Biochemist: How does a binder grip a mostly helical surface where hydrophobic side chains lie among charged ones? It has to cover the first kind without leaving the second stranded from water. The target is a CopG family ribbon-helix-helix protein from Chloroflexota, and the binder is a nanobody, numbered sequentially along its chain.

Target: MGTIAVEEMRDIALALGLTENELFHEALVAFLRERKRQTLQLRLEILSRYAAESTVDLESKIVQGAVAEHPAWEDLITIENLDKRLKELDDYLARLSSSKGDRTQ

Starting nanobody: EVQLVESGGGVVQPGGSLRLSCAASGFTISDYSMSWVRQAPGKGPEWVSSIRSIGGTPLYADSVKGRFTISRDNSKNTLYLQMNSLRPEDTALYYCAKEWFRQFWPESYSSQGTLVTVSS

Co-folded model of the target and the binder:
């Protein structure tokens, strides 16, 4: 017995002229790309708050006293974790690109 | 699956001490900047302390500097918060966080936490 979600995916794939695998692959890639875009946007928004070009630049500004230490330290921690998340998202996208490459050949 | 399980909370008198633990699974804590965050009744979340993945001196909110010490034991994949000289205003539900995102805090933390109550 299939779930309602499986049947809905089947119906949507048919309506769009895709196989279920194609729909799933395209949806997953799109989700990961959107998550990456949102992560990059947040990173840029934080850096722009301090007129900083990078995490190194932001840390330098904090140490030199060019910006107030709080919330700048908290924001630096956030950016460091966003950078780790971006690397993870790129790794996931690379894995999916390898699978897509097999299909396009 | 990423999981963070906090423990070590309790009821303590002002001036007392507690040590919080955060057992992590599904990732290696040394790969991330790990944080403690607290939420007092009726208030929004407040950042307490962080230990950076890239090293350096741990970071503390001004309200806890000199009283709290963050540490980690990579062999146990566990984060700690040693809390000394506790005050009533430290009363809160304490959470550890793998990814501290100020604007995402309520949506990105676990539902568990560990309760610290400081009262005479």
């Amino acid at each position: 017995m299939g779930t309602i979600a499986v049947e809905e995916m089947r119906d949507i794939a048919l309506a769009l002229g895709l196989t279920e695998n194609e729909l799933f692959h395209e949806a997953l890639v799109a989700f990961l790309r959107e998550r990456k875009r949102q992560t990059l946007q947040l990173r840029l928004e934080i850096l722009s708050r301090y007129a900083a070009e990078s995490t190194v630049d932001l840390e330098s500004k904090i140490v030199q006293g060019a910006v107030a230490e709080h919330p700048a330290w908290e924001d630096l921690i956030t950016i460091e974790n966003l950078d780790k998340r971006l690397k993870e998202l790129d790794d996931y996208l690379a894995r999916l690109s390898s699978s897509k490459g097999d299909r396009t050949q | 699956e990423v999981q963070l399980v906090e423990s070590g909370g309790g009821v303590v008198q002002p001036g007392g001490s507690l040590r919080l633990s955060c057992a992590a699974s599904g990732f290696t804590i040394s790969d991330y900047s790990m944080s403690w965050v607290r939420q007092a009744p009726g208030k929004g979340p407040e950042w307490v302390s962080s230990i950076r993945s890239i090293g350096g001196t741990p970071l503390y909110a001004d309200s806890v500097k000199g009283r709290f010490t963050i540490s980690r034991d990579n062999s146990k994949n566990t984060l700690y918060l040693q809390m000394n000289s506790l005050r009533p205003e430290d009363t809160a539900l304490y959470y550890c966080a793998k990814e501290w995102f100020r604007q995402f805090w309520p949506e990105s933390y676990s539902s568990q936490g560990t309760l610290v109550t400081v009262s005479s």

Structural biologist: The structures and outcomes here are all predictions, with nothing measured at the bench. Each variant is compared with the working design, the best sequence up to that point.

Biochemist: What does S50F do, at the base of the nanobody's CDR2?

Structural biologist: It ranks lower. S50 rests against target I77, whereas the phenylalanine variant cannot be placed reliably. The ring may be too bulky, and the starting sequence stays.

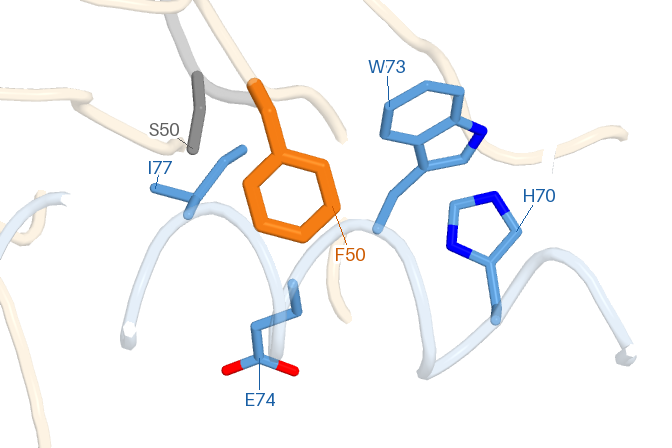
S50F is shown with the old side chain gray, the new one orange, and target H70, W73, E74 and I77 blue. In every panel, a dashed line is a polar contact in that particular model; the text follows the consensus of the predictions, so the two can differ.

Biochemist: And L59V, on the strand leaving CDR2?

Structural biologist: The modelled interface improves. Valine covers target W73 and I77, as leucine does. Elsewhere, binder D62 gains a hydrogen bond to target H70, and binder K65 a salt bridge to target E69. Backbone hydrogen bonding to target N81 passes from binder S33 and K98 to W100, and S33 eases off target I77. The shorter side chain may let the nanobody settle differently. L59V enters the working design.

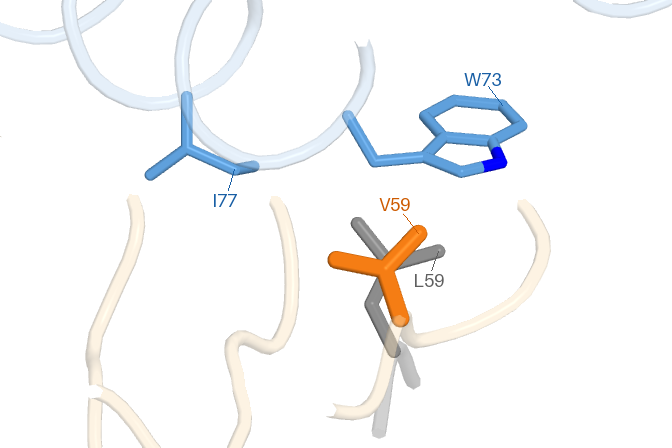
L59V is shown with target W73 and I77.

Biochemist: What about reversing a CDR3 charge with R102D?

Structural biologist: Predicted affinity decreases. Although close to the target's positive R49, arginine lies against P71 and E74, pairs with D75 and makes a backbone hydrogen bond to T78. Aspartate trades these for a salt bridge to target R85, and the nanobody shifts, apparently a poor exchange.

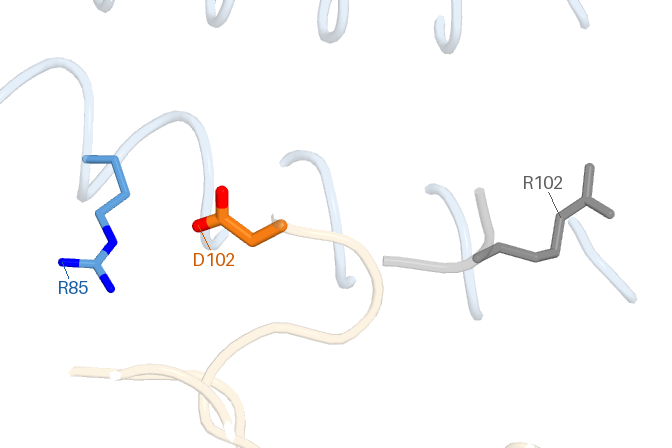
R102D is shown with target R85, the old binder superimposed on the new pose.

Biochemist: How does S33R fare in CDR1?

Structural biologist: It is predicted to be severely damaging. Serine only grazes target I77, E80 and N81, and with arginine no dependable binding arrangement emerges. So long a side chain probably lacks room.

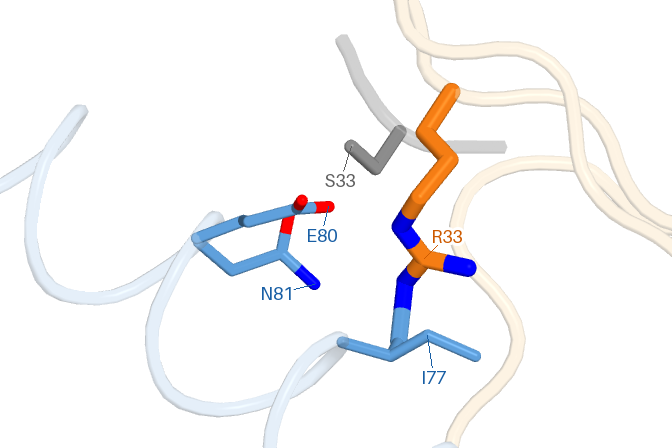
S33R is shown with target I77, E80 and N81.

Biochemist: And Q103H in CDR3?

Structural biologist: The ranking is essentially unchanged. Glutamine leans on target L42, while histidine finds no lasting partner, suggesting that this contact matters little. Q103 stays.

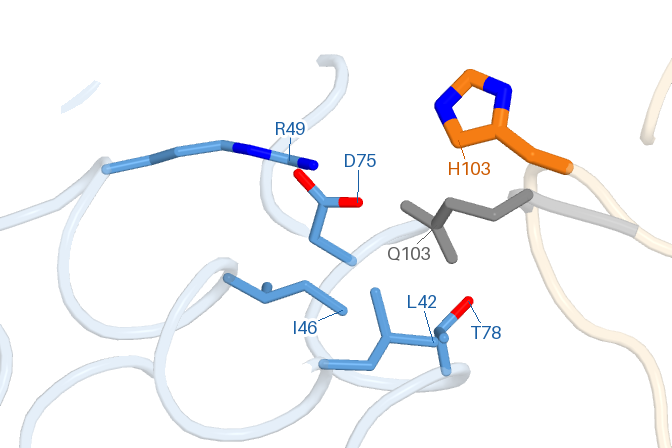
Q103H is shown with target L42, I46, R49, D75 and T78.

Biochemist: What does S50F do with L59V present?

Structural biologist: It ranks far lower. Serine's contact with target I77 again gives way to a complex too uncertain to interpret, so shortening binder residue 59 does not appear to make room for the ring.

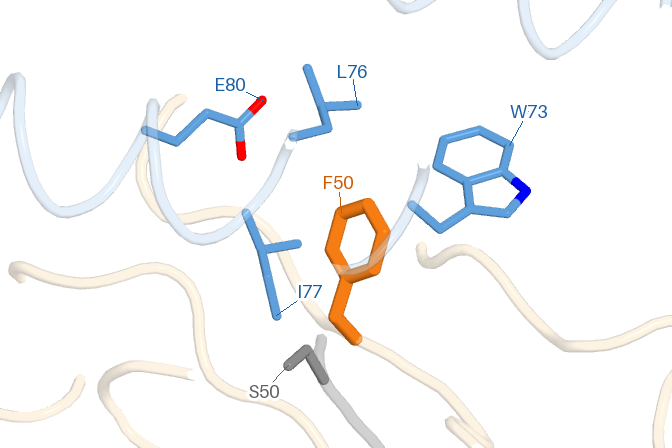
S50F is shown with target W73, L76, I77 and E80.

Biochemist: What happens with S33N?

Structural biologist: Predicted affinity increases. Asparagine hydrogen-bonds to target E80 and N81, which serine scarcely reaches. Its amide can both donate and accept hydrogen bonds, and plausibly spans the gap without arginine's bulk. Binder D31 also gains a backbone hydrogen bond to target K84. Binder W100 and R102 bond to target E74, with R102 letting go of target P71, D75 and T78. The working design becomes L59V+S33N.

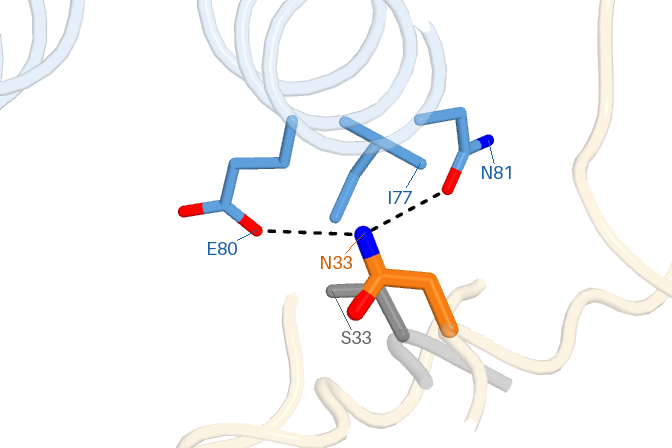
S33N is shown with target I77, E80 and N81.

Biochemist: And S50W on that background?

Structural biologist: The modelled interface deteriorates sharply. Tryptophan extends beyond serine's partner, target I77, to W73, L76 and E80. However, binder R52 and V59 lose their hold on I77, and N33 loses its hydrogen bond to target N81. The indole seems to gain its contacts at its neighbours' expense.

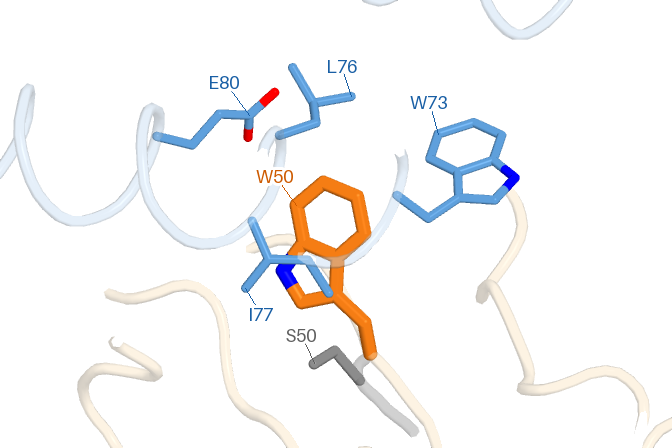
S50W is shown with target W73, L76, I77 and E80.

Biochemist: What about R52V in CDR2?

Structural biologist: Predicted affinity decreases steeply. Arginine forms salt bridges with target E59 and E80 while lying against I77. The valine variant has no trustworthy placement, plausibly because nothing replaces that charge pairing.

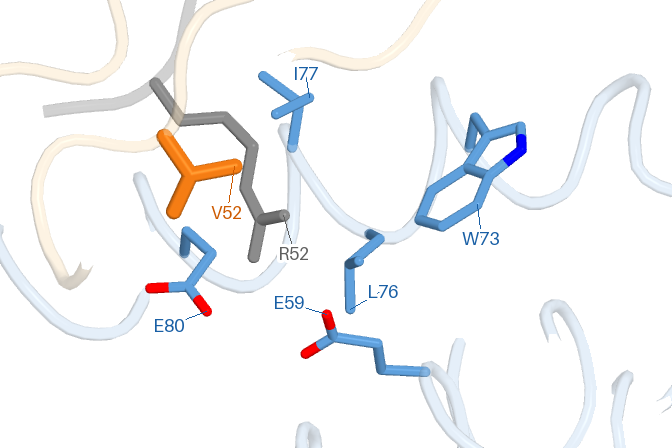
R52V is shown with target E59, W73, L76, I77 and E80.

Biochemist: How does Q103Y compare?

Structural biologist: It ranks about level. Glutamine now only brushes target L42, whereas tyrosine lies against target I46, R49 and D75, hydrogen-bonding to R49 and D75. The contacts do not explain why this brings no gain, and it is not kept.

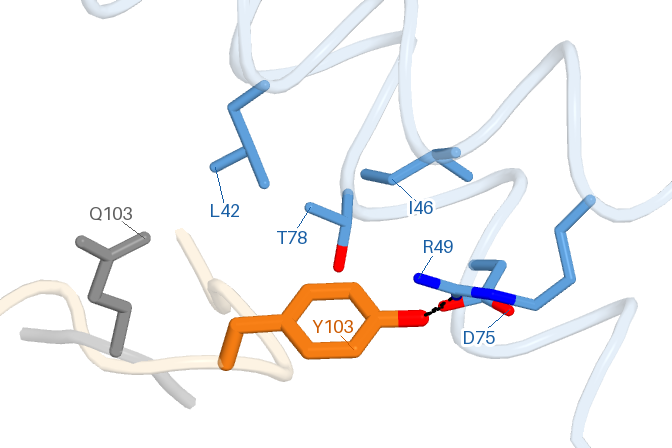
Q103Y is shown with target L42, I46, R49, D75 and T78.

Biochemist: And D31I in CDR1?

Structural biologist: It is predicted to be tolerated. The backbone hydrogen bond to target K84 fades to a glancing contact, while binder N33 settles against target I77. Aspartate appears dispensable, but stays in the working design.

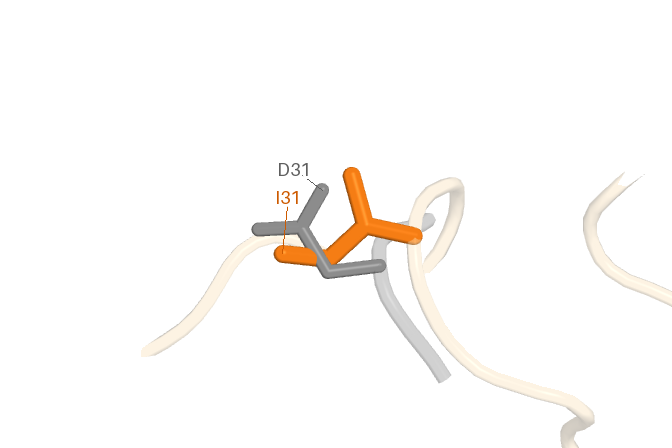
D31I is shown with no target residue near enough to draw.

Biochemist: What does S50E do?

Structural biologist: It ranks much lower. Glutamate still meets target I77, as serine does, but binder R52 and V59 lose that contact, and binder D62 no longer rests on target H70. Crowding would fit this result and those of the aromatic replacements. A negative charge in an acidic neighbourhood may add to the cost.

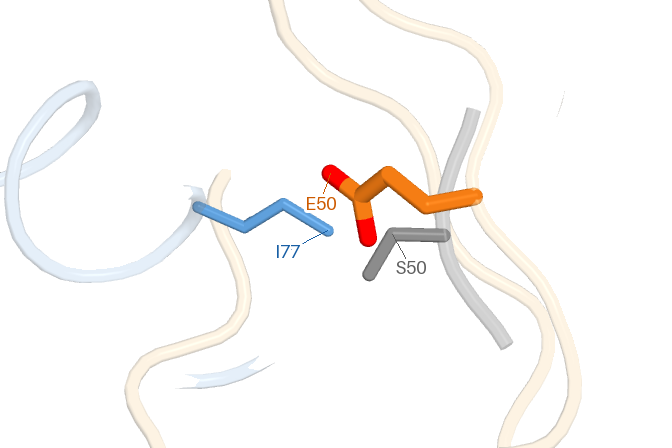
S50E is shown with target I77.

Biochemist: And R52Y?

Structural biologist: It is predicted to be highly damaging, and no convincing complex emerges. Tyrosine is large and can hydrogen-bond, but presumably cannot stand in for arginine's salt bridges to target E59 and E80.

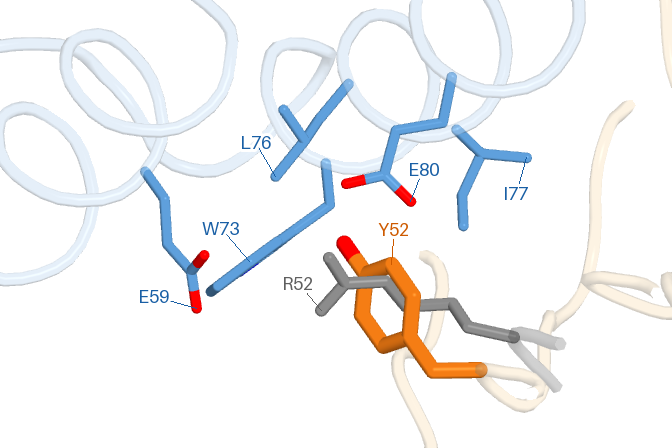
R52Y is shown with target E59, W73, L76, I77 and E80.

Biochemist: What follows from removing a CDR1 hydroxyl with Y32F?

Structural biologist: Predicted affinity holds steady. Either ring rests against target K84, so the hydroxyl seems to add little. Y32 remains.

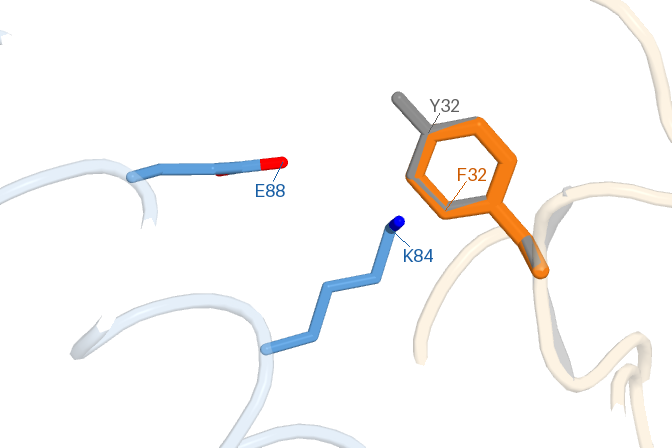
Y32F is shown with target K84 and E88.

Biochemist: And adding one in CDR3, with F101Y?

Structural biologist: The ranking hardly moves. Phenylalanine covers target T78, N81 and L82, and tyrosine keeps N81 and L82 but gives up T78 at no evident cost. It is not carried forward.

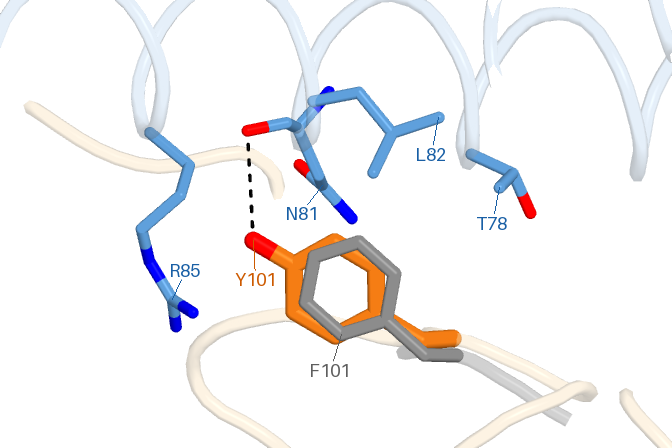
F101Y is shown with target T78, N81, L82 and R85.

Biochemist: What about F101L?

Structural biologist: It is predicted to be tolerated. Leucine retains phenylalanine's partners and also reaches target R85, so a ring seems unnecessary. Meanwhile, binder E99 loses its salt bridge to R85, and binder W100 its hydrogen bond to target E74. Gains and losses may cancel, and the working design is unchanged.

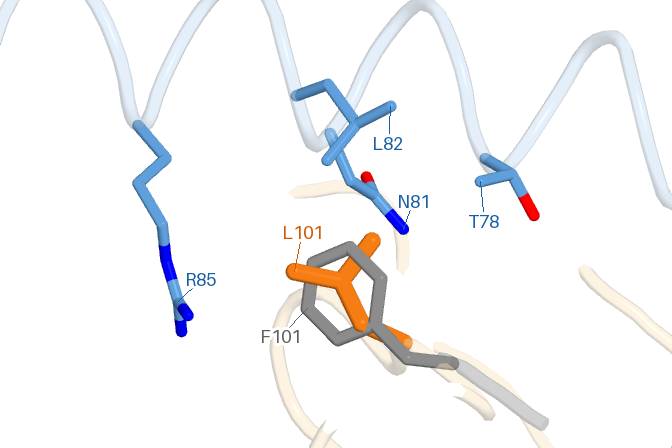
F101L is shown with target T78, N81, L82 and R85.

Biochemist: How does R52T fare?

Structural biologist: The modelled interface deteriorates greatly. Threonine only skims target I77, and the salt bridges to target E59 and E80 vanish. Together with valine and tyrosine, this points to a need for arginine's charge and reach.

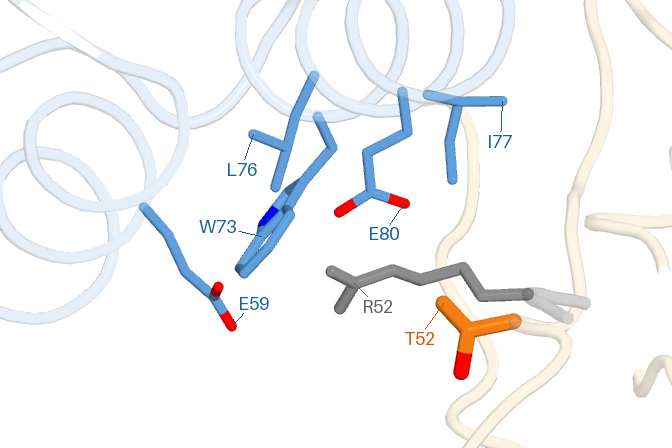
R52T is shown with target E59, W73, L76, I77 and E80.

Biochemist: And I54K, in the CDR2 loop?

Structural biologist: It ranks about the same. Isoleucine makes marginal contact with target E80, while lysine forms a salt bridge to target E59. Binder R52 already pairs with that glutamate, so another positive charge may offer little. I54 stays.

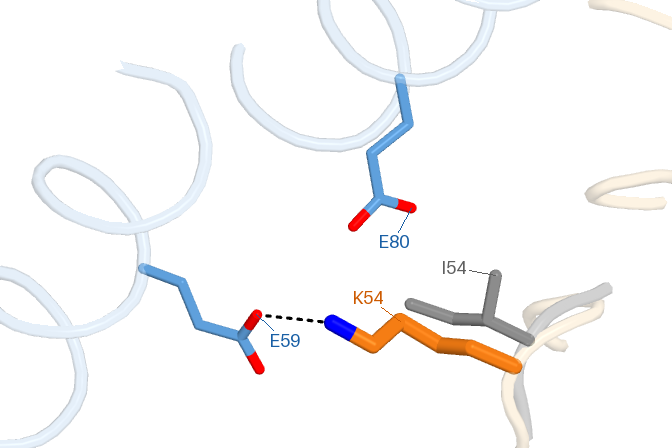
I54K is shown with target E59 and E80.

Biochemist: What does F101I do?

Structural biologist: It is predicted to be advantageous, and joins the working design. Isoleucine covers target T78, N81 and L82 just as phenylalanine does, and binder F104 now rests against target R85. Branching near the backbone may fit this surface better than leucine or a ring, though the contacts alone do not settle why.

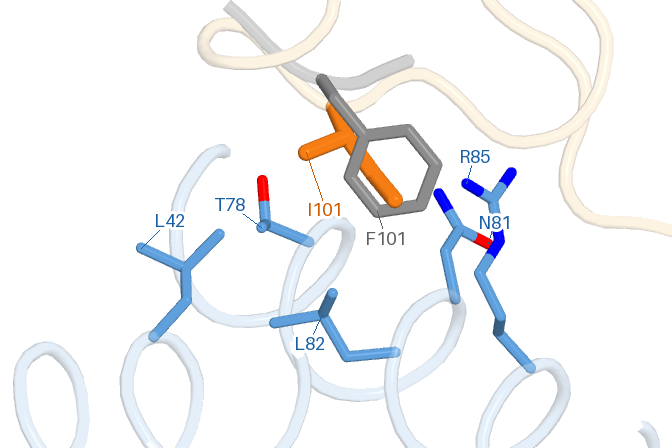
F101I is shown with target L42, T78, N81, L82 and R85.

Biochemist: Which design ranks highest overall?

Structural biologist: L59V+S33N+F101I, which ranks far higher than the start, with moderate confidence in its predicted interface.

Its sequence: EVQLVESGGGVVQPGGSLRLSCAASGFTISDYNMSWVRQAPGKGPEWVSSIRSIGGTPVYADSVKGRFTISRDNSKNTLYLQMNSLRPEDTALYYCAKEWIRQFWPESYSSQGTLVTVSS

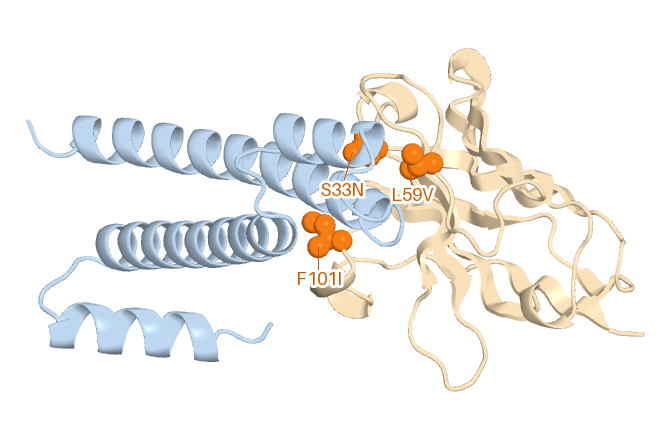
The final complex is shown with the target pale blue, the binder pale orange, and the side chains changed by L59V+S33N+F101I as orange spheres.

Biochemist: So what does this target want from a binder?

Structural biologist: The predictions favor compact packing around target W73 and I77, with partners for the polar groups alongside. On the binder, that means arginine at 52 to pair with target E59 and E80, a small serine at 50, valine over leucine at 59, and asparagine at 33 to hydrogen-bond with target E80 and N81.

In CDR3 they favor isoleucine at 101 against target T78, N81 and L82, although phenylalanine, tyrosine and leucine are accommodated. Arginine is preferred to aspartate at 102, near target E74 and D75. Binder positions 31, 32, 54 and 103 accept the substitutions tried without benefit, even where new bonds appear.

The predictions argue against bulky or acidic side chains at binder position 50, arginine at 33, charge reversal at 102, and uncharged replacements for R52.